This site on an archaeal dephospho-CoA kinase poses a mixed chemical problem. A binder has to cover a nonpolar patch where strands meet a helix, while also accommodating the exposed backbone groups and largely acidic side chains around it.

Target sequence: MQELADFGNNNNNFLSRLECTMLLGVTGRNAAGKTTIVEWFVNQGWDGCSCSDAIRHWLRENGQEITRENLTQGGRTLRSQGGAGILAEMLLDRMNPEQNTIIDSIRTPDEVFALRSRDDFLLIEVNVPLDLRWRRMQERARDGDPVDYEFFLKQEDAEAIAEDSSGQALIATANLSDIVISNHGTLSELYESLEILISTFNQNV

Starting minibinder, 80 residues: MNMKRFILTFRRVFGFFTGFYVGELELLGSAYKETGSEEIKRQFEETFENFVNNLERFFKKMKEEYKEAKEEDKREAARQ

In silico complex, binder last:
Amino acid sequence: MQELADFGNNNNNFLSRLECTMLLGVTGRNAAGKTTIVEWFVNQGWDGCSCSDAIRHWLRENGQEITRENLTQGGRTLRSQGGAGILAEMLLDRMNPEQNTIIDSIRTPDEVFALRSRDDFLLIEVNVPLDLRWRRMQERARDGDPVDYEFFLKQEDAEAIAEDSSGQALIATANLSDIVISNHGTLSELYESLEILISTFNQNV
Amino acid sequence: MNMKRFILTFRRVFGFFTGFYVGELELLGSAYKETGSEEIKRQFEETFENFVNNLERFFKKMKEEYKEAKEEDKREAARQ
Repeated sequence: MQELADFGNNNNNFLSRLECTMLLGVTGRNAAGKTTIVEWFVNQGWDGCSCSDAIRHWLRENGQEITRENLTQGGRTLRSQGGAGILAEMLLDRMNPEQNTIIDSIRTPDEVFALRSRDDFLLIEVNVPLDLRWRRMQERARDGDPVDYEFFLKQEDAEAIAEDSSGQALIATANLSDIVISNHGTLSELYESLEILISTFNQNV
Repeated sequence: MNMKRFILTFRRVFGFFTGFYVGELELLGSAYKETGSEEIKRQFEETFENFVNNLERFFKKMKEEYKEAKEEDKREAARQ
């Protein structure tokens, strides 16, 4: 058997790289801090993407402009044709399997099930109280954000209960999470939690 | 997955999972000891509850994957 001979420096480095790759998914409500988390991991050398990237790629292949309206309709079209997990499947086909990857904005259990075809997939839920998310949304002033608290509450209820066959998708997706990050405090406190995550990962094997 | 991959995956995921939650609880516990903050106490309790709930789900998933790994190894041995 060459197992011991193959455990030289090259074999240890090879196994370490291949078996230490990790696929993370992020789910959570609007303004919970998902983008901040993804950007932090990207700054650590991870590949970052989102299910919207699958829609953007599809729109470009079809010669369509990247607009909010086209992204919304494209996502709806893709899911109606390929099922609720299709965007995650498209990302799996396109991602670099030798890179640590974090996927933003996972919204449905079907997307989680597709991503769990990777044995190393973990789902992170970002949890933030309703009132704090409202405050953060007002501070960022992004297009499409609700203009008042009552409209915000309606959007929150619609996303939680949501739509058609994926009607409680966001709540159901969060219930599949492996890790919950509570983003109740300062940005510095969030980064401390992320440091714990990545240091634990780097010490695996 | 086969048994070799299961063992490596279990070690990695279990270490990541427990290292994160134990680290968070230590951080929050130290902060509570220093400040007495009721908000930090609530965060500690929430984190512990999340840890317990996710641990139950993790082991349920690992039991299923262990059974599948045993079956896959049996199939590989039979292919000789």

Binder helix 1 lays Phe16 and Phe20 across the patch, and helix 2 makes mostly polar contacts beside it. All structures and binding changes here are computed predictions, and none has been checked by measurement. Each candidate is built on the current lead, initially the starting design, and compared with it.

## Candidate 1: G19M/E46T

Binder Gly19 in helix 1 grazes target Ile196 and Thr200, while Glu46 in helix 2 hydrogen-bonds to target Asn127. The G19M/E46T variant is predicted to bind about as tightly as the current lead and is set aside. Met19 rests against Ile196, Thr46 loses the hydrogen bond, and the binder shifts, pulling its Phe16 off target Leu122 and Thr200. Gains and losses may cancel, but the two replacements cannot be judged separately.

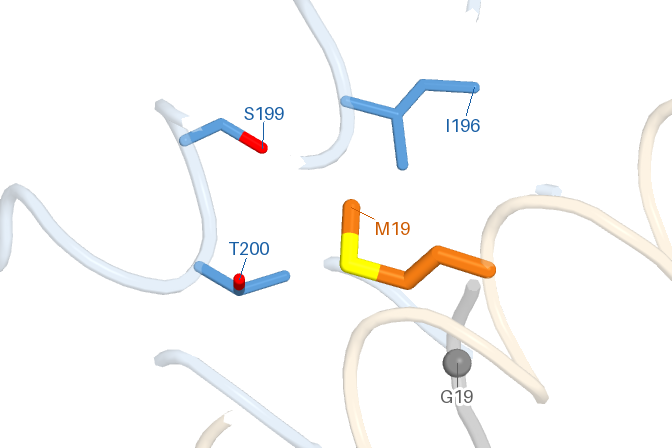
G19M near target Ile196, Ser199 and Thr200, with the old residue in gray, the new side chain in orange and target residues in blue. Each close-up shows one of several predicted models, with close polar atoms joined by dashes; the text follows the consensus of the predictions, so the two can differ.

## Candidate 2: E24R

Binder Glu24 in helix 1 lies against target Ser193 and hydrogen-bonds to it. Once E24R is in the sequence, affinity is expected to be essentially unchanged, so glutamate stays. Arg24 also bonds to Ser193, suggesting that this hydroxyl accepts a partner of either charge.

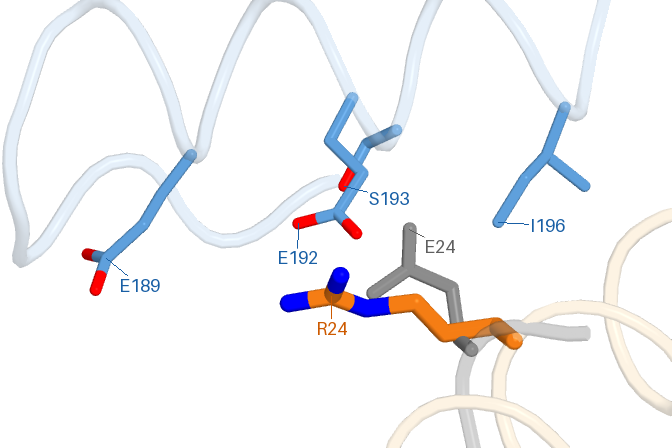
E24R with target Glu189, Glu192, Ser193 and Ile196.

## Candidate 3: N54S

Binder Asn54 in helix 2 hydrogen-bonds to the backbone of target Asp178. N54S is predicted to leave the binder better able to bind, and it joins the lead. Ser54 keeps the bond, while binder Phe17 trades contact with Asp178 for target Ile179. The shorter side chain may let the helices settle more comfortably against this strand.

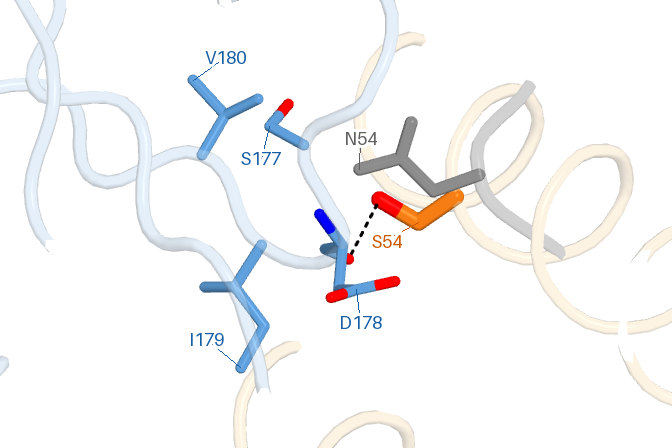
N54S beside target Ser177, Asp178, Ile179 and Val180.

## Candidate 4: E46D

In the current lead, binder Glu46 hydrogen-bonds to His184 in a target loop. E46D has a neutral influence on modelled binding and is not kept. Aspartate, one carbon shorter, only brushes His184, so that bond probably contributes little.

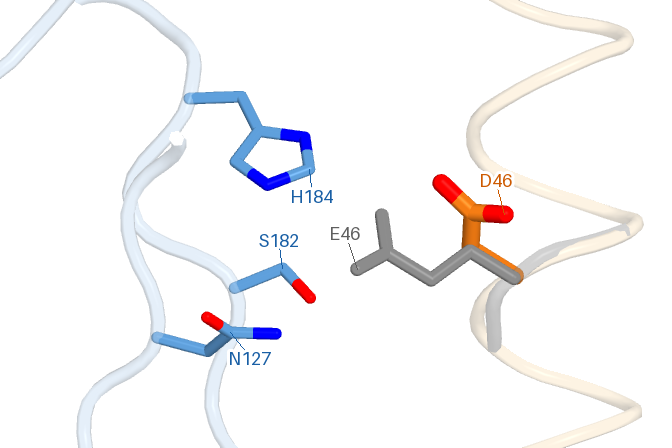
E46D with target Asn127, Ser182 and His184.

## Candidate 5: A31K

Binder Ala31 in helix 1 makes no lasting contact with the target. The predicted affinity of A31K is an improvement over the current lead, and the replacement is carried forward. Lys31 forms a salt bridge with target Glu192. Binder Leu27 also gains contact with target Glu192 and Ile196, and binder Asn50 bonds to target Ser182. A long, positive side chain plausibly extends the interface to an acidic stretch of helix that alanine cannot reach.

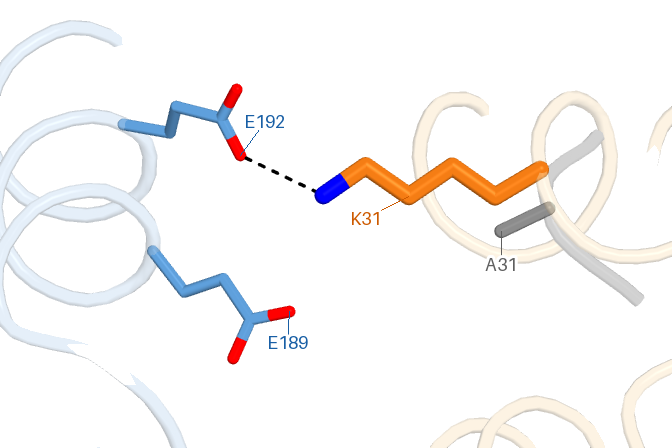
A31K with target Glu189 and Glu192.

## Candidate 6: K31R

K31R exchanges the binder lysine paired with target Glu192 for another positive residue. Computed binding holds steady, and Lys31 remains. Arg31 bridges to both target Glu189 and Glu192, but binder Leu27 loses contact with Glu192 and binder Val13 with target Leu122. Either these changes offset each other, or a positive charge within reach is all this position needs.

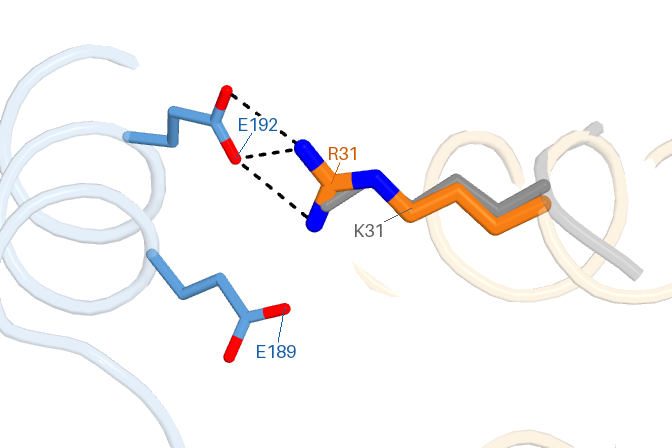
K31R with target Glu189 and Glu192.

## Candidate 7: S54W

Binder Ser54 now sits in light contact with target Asp178, Ile179 and Val180. The S54W variant is predicted to bind far less tightly than the current lead and is dropped. No reliable bound arrangement emerges, so there are no new contacts to interpret. The likeliest cause is that the bulky indole cannot fit between helix 2 and the target strand, consistent with serine outperforming asparagine here.

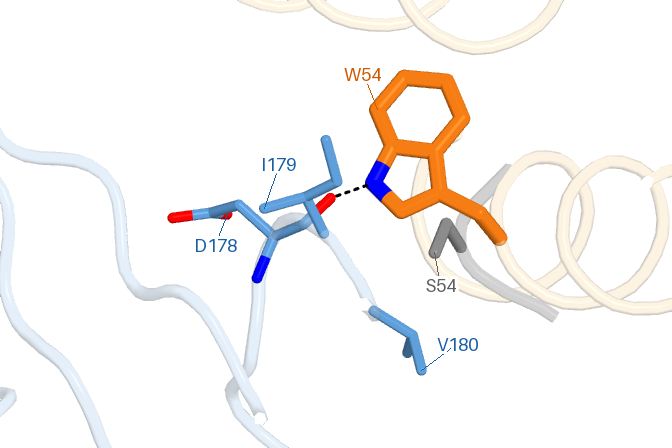
S54W with target Asp178, Ile179 and Val180.

## Candidate 8: R57T

Binder Arg57 in helix 2 lies along target Asn175, hydrogen-bonding to its backbone and to target Ser177. With R57T in the sequence, affinity is expected to be lower, so arginine is retained. Thr57 does not engage the target consistently. It is probably too short to reach the acceptors that arginine's guanidinium group serves.

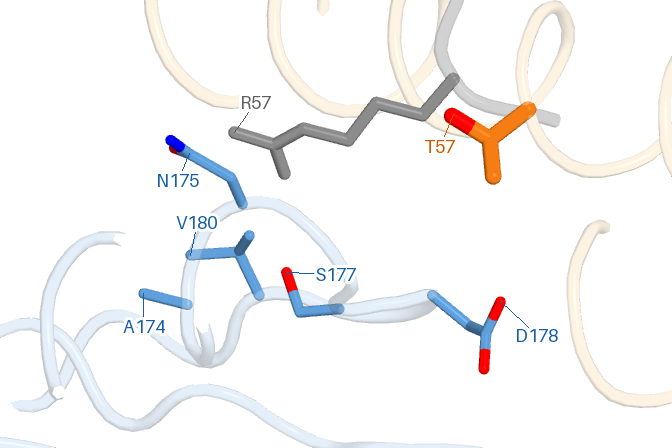
R57T with target Ala174, Asn175, Ser177, Asp178 and Val180.

## Candidate 9: R11Y

Binder Arg11 in helix 1 has no regular partner on the target. R11Y is predicted to leave the binder less able to bind, and it is not adopted. Tyr11 finds no partner either. Elsewhere, binder Asn50 loses its bond to target Ser182 and binder Phe17 regains contact with target Asp178. These contacts do not clearly explain the decline, though losing a positive charge near an acidic surface may matter.

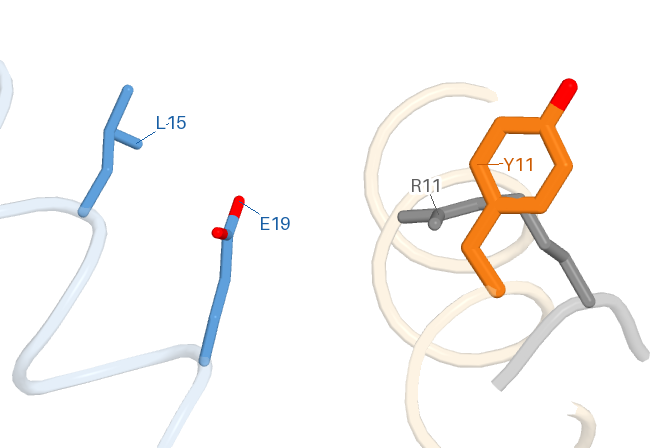
R11Y with the target's Leu15 and Glu19.

## Candidate 10: E24S

Binder Glu24 hydrogen-bonds to target Ser193 and, in this lead, leans on both Ser193 and Ile196. E24S has a neutral influence on predicted binding, leaving the lead as it is. Ser24 loses the bond and merely skims Ile196. Together with E24R, this suggests that neither the negative charge nor the bond is essential.

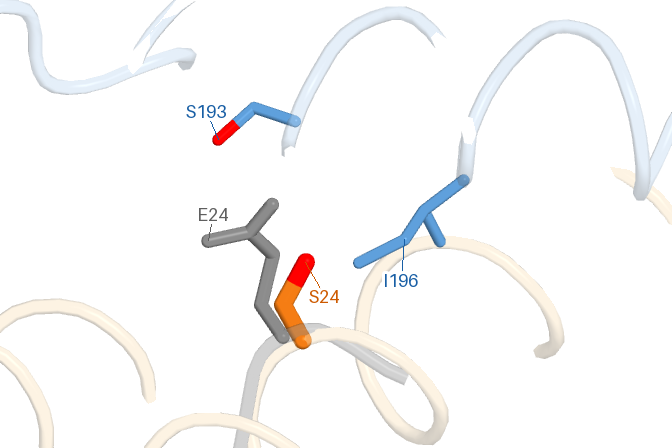
E24S with target Ser193 and Ile196.

## Candidate 11: E46H

Binder Glu46 now hydrogen-bonds to target Ser182 and His184. The computed affinity of E46H shows no real departure from the current lead, and glutamate stays. His46 makes only glancing contact with target Asn127, Ser182 and His184. As with E46D, the lost bonding seems cheap, perhaps because water satisfies these groups about as well.

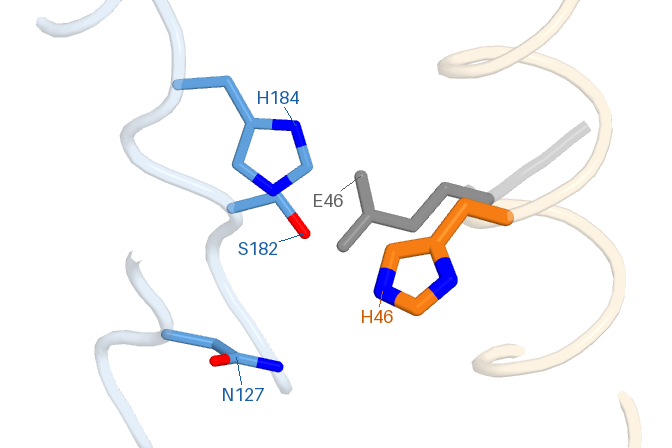
E46H with target Asn127, Ser182 and His184.

## Candidate 12: G15L/E65R

Binder Gly15 in helix 1 just reaches target Thr200 and Asn204, while Glu65 in helix 2 has no persistent contact. With G15L/E65R, predicted binding improves over the current lead, and both replacements are kept. Leu15 sits against Asn204, and Arg65 meets target Asp119 and bonds to its backbone. Binder Met1 also touches Asp119, although binder Asn50 and Arg57 lose their bonds to target Ser182 and Ser177, respectively. Leucine may add contact and steady the helix, and arginine may suit the acidic loop better than glutamate, but neither can be credited alone.

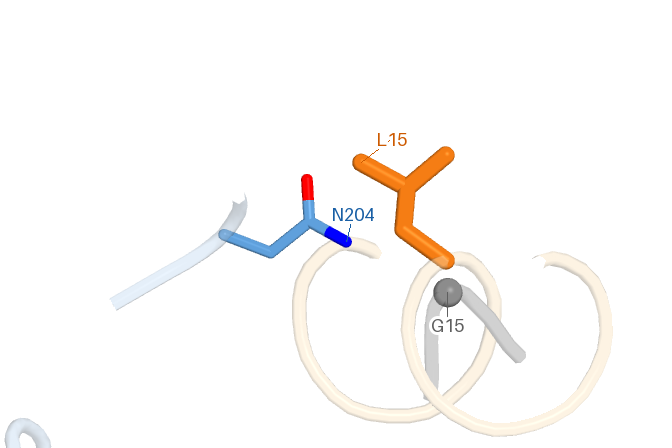
G15L with target Asn204.

## Candidate 13: V13H

Binder Val13 in helix 1 rests against target Asp120 and Leu122. The V13H variant is predicted to bind more tightly and becomes the lead. His13 keeps the Leu122 contact and hydrogen-bonds to the backbone of target Asp119, while binder Arg65 gives up its own bond there and binder Arg57 regains target Ser177. Histidine probably suits this border of the patch because its ring can both cover a nonpolar side chain and bond to backbone.

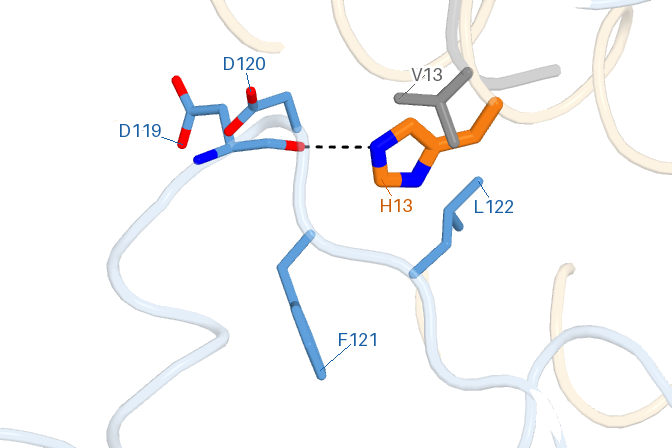
V13H with target Asp119, Asp120, Phe121 and Leu122.

## Candidate 14: F16I

Binder Phe16 occupies the middle of the patch, among target Met22, Leu122, Ile179, Leu197, Thr200 and Phe201. Once F16I is in place, affinity is expected to be higher, and the replacement is adopted. Ile16 retains Met22, Leu122, Thr200 and Phe201, while binder Lys61 comes against target Arg116 and binder Arg65 bonds to that residue's backbone. The smaller hydrophobic side chain may let the whole binder seat better, despite reaching less of the patch itself.

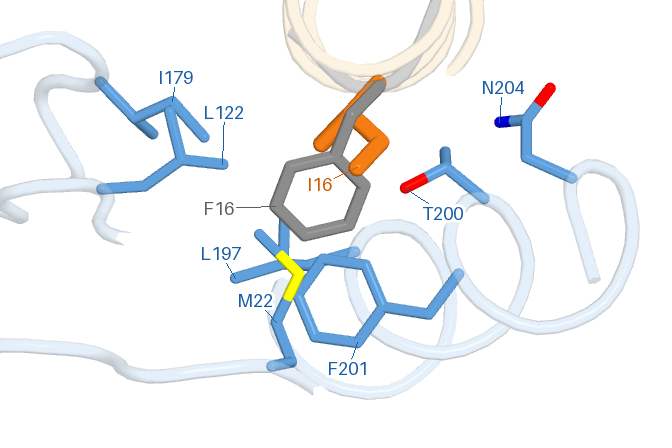
F16I among target Met22, Leu122, Ile179, Leu197, Thr200 and Phe201.

## Candidate 15: G19E/E24M

Binder Gly19 still grazes target Ile196 and Thr200, and binder Glu24 touches and bonds to target Ser193. With G19E/E24M, modelled binding holds steady, so neither replacement is kept. Glu19 contacts Thr200, Met24 lies across Ser193 and Ile196 without the hydrogen bond, and binder Phe20 exchanges Ser193 for Ile196. Both positions appear tolerant, although opposing effects could be hidden in the pair.

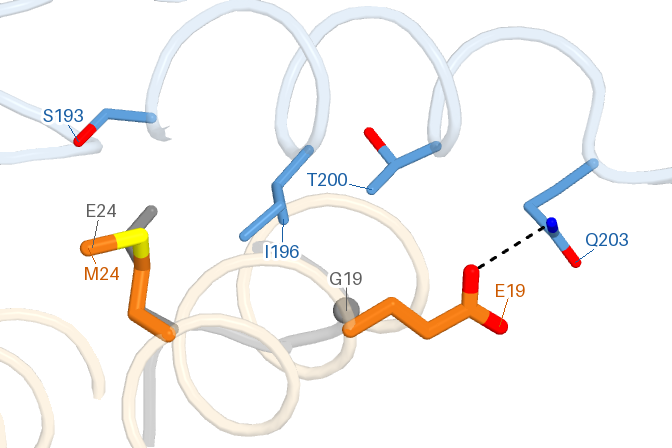
G19E/E24M with target Ser193, Ile196, Thr200 and Gln203.

## What the target asks of a binder

The best design overall is candidate 14, which carries V13H/G15L/F16I/A31K/N54S/E65R and is predicted to bind far better than the start, with a confidently modelled interface.

Its sequence: MNMKRFILTFRRHFLIFTGFYVGELELLGSKYKETGSEEIKRQFEETFENFVNSLERFFKKMKERYKEAKEEDKREAARQ

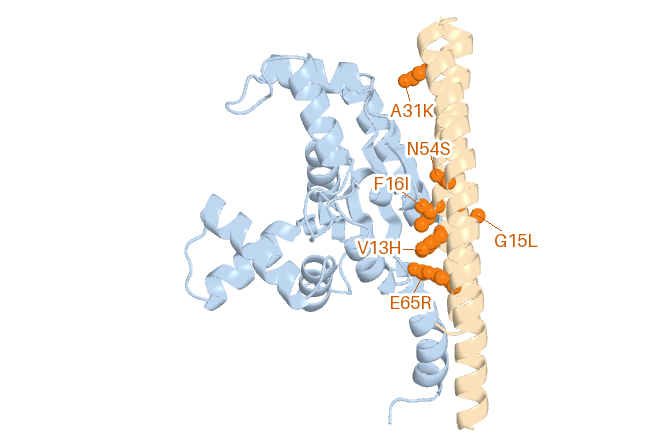
The final complex, with the target in pale blue, the binder in pale orange and side chains that differ from the start as orange spheres.

The predictions favor a hydrophobic face on helix 1, with binder Ile16, Phe17 and Phe20 covering the patch around target Met22, Leu122, Ile179, Leu197 and Phe201. At binder position 16, isoleucine is preferred to phenylalanine. At the borders, they favor histidine at 13 to reach the backbone of target Asp119, and lysine or arginine at 31 to pair with target Glu192. Binder Leu15 and Arg65 are supported only as a pair.

On helix 2, the predictions favor a small polar residue at 54, close to the target strand, and a long hydrogen-bond donor such as arginine at 57. Binder positions 24 and 46 tolerate varied side chains without predicted gain, as 19 appears to in paired replacements. The changes to avoid are a bulky residue at 54, shortening Arg57, and exchanging Arg11 for tyrosine, even though that arginine has no lasting contact with the target.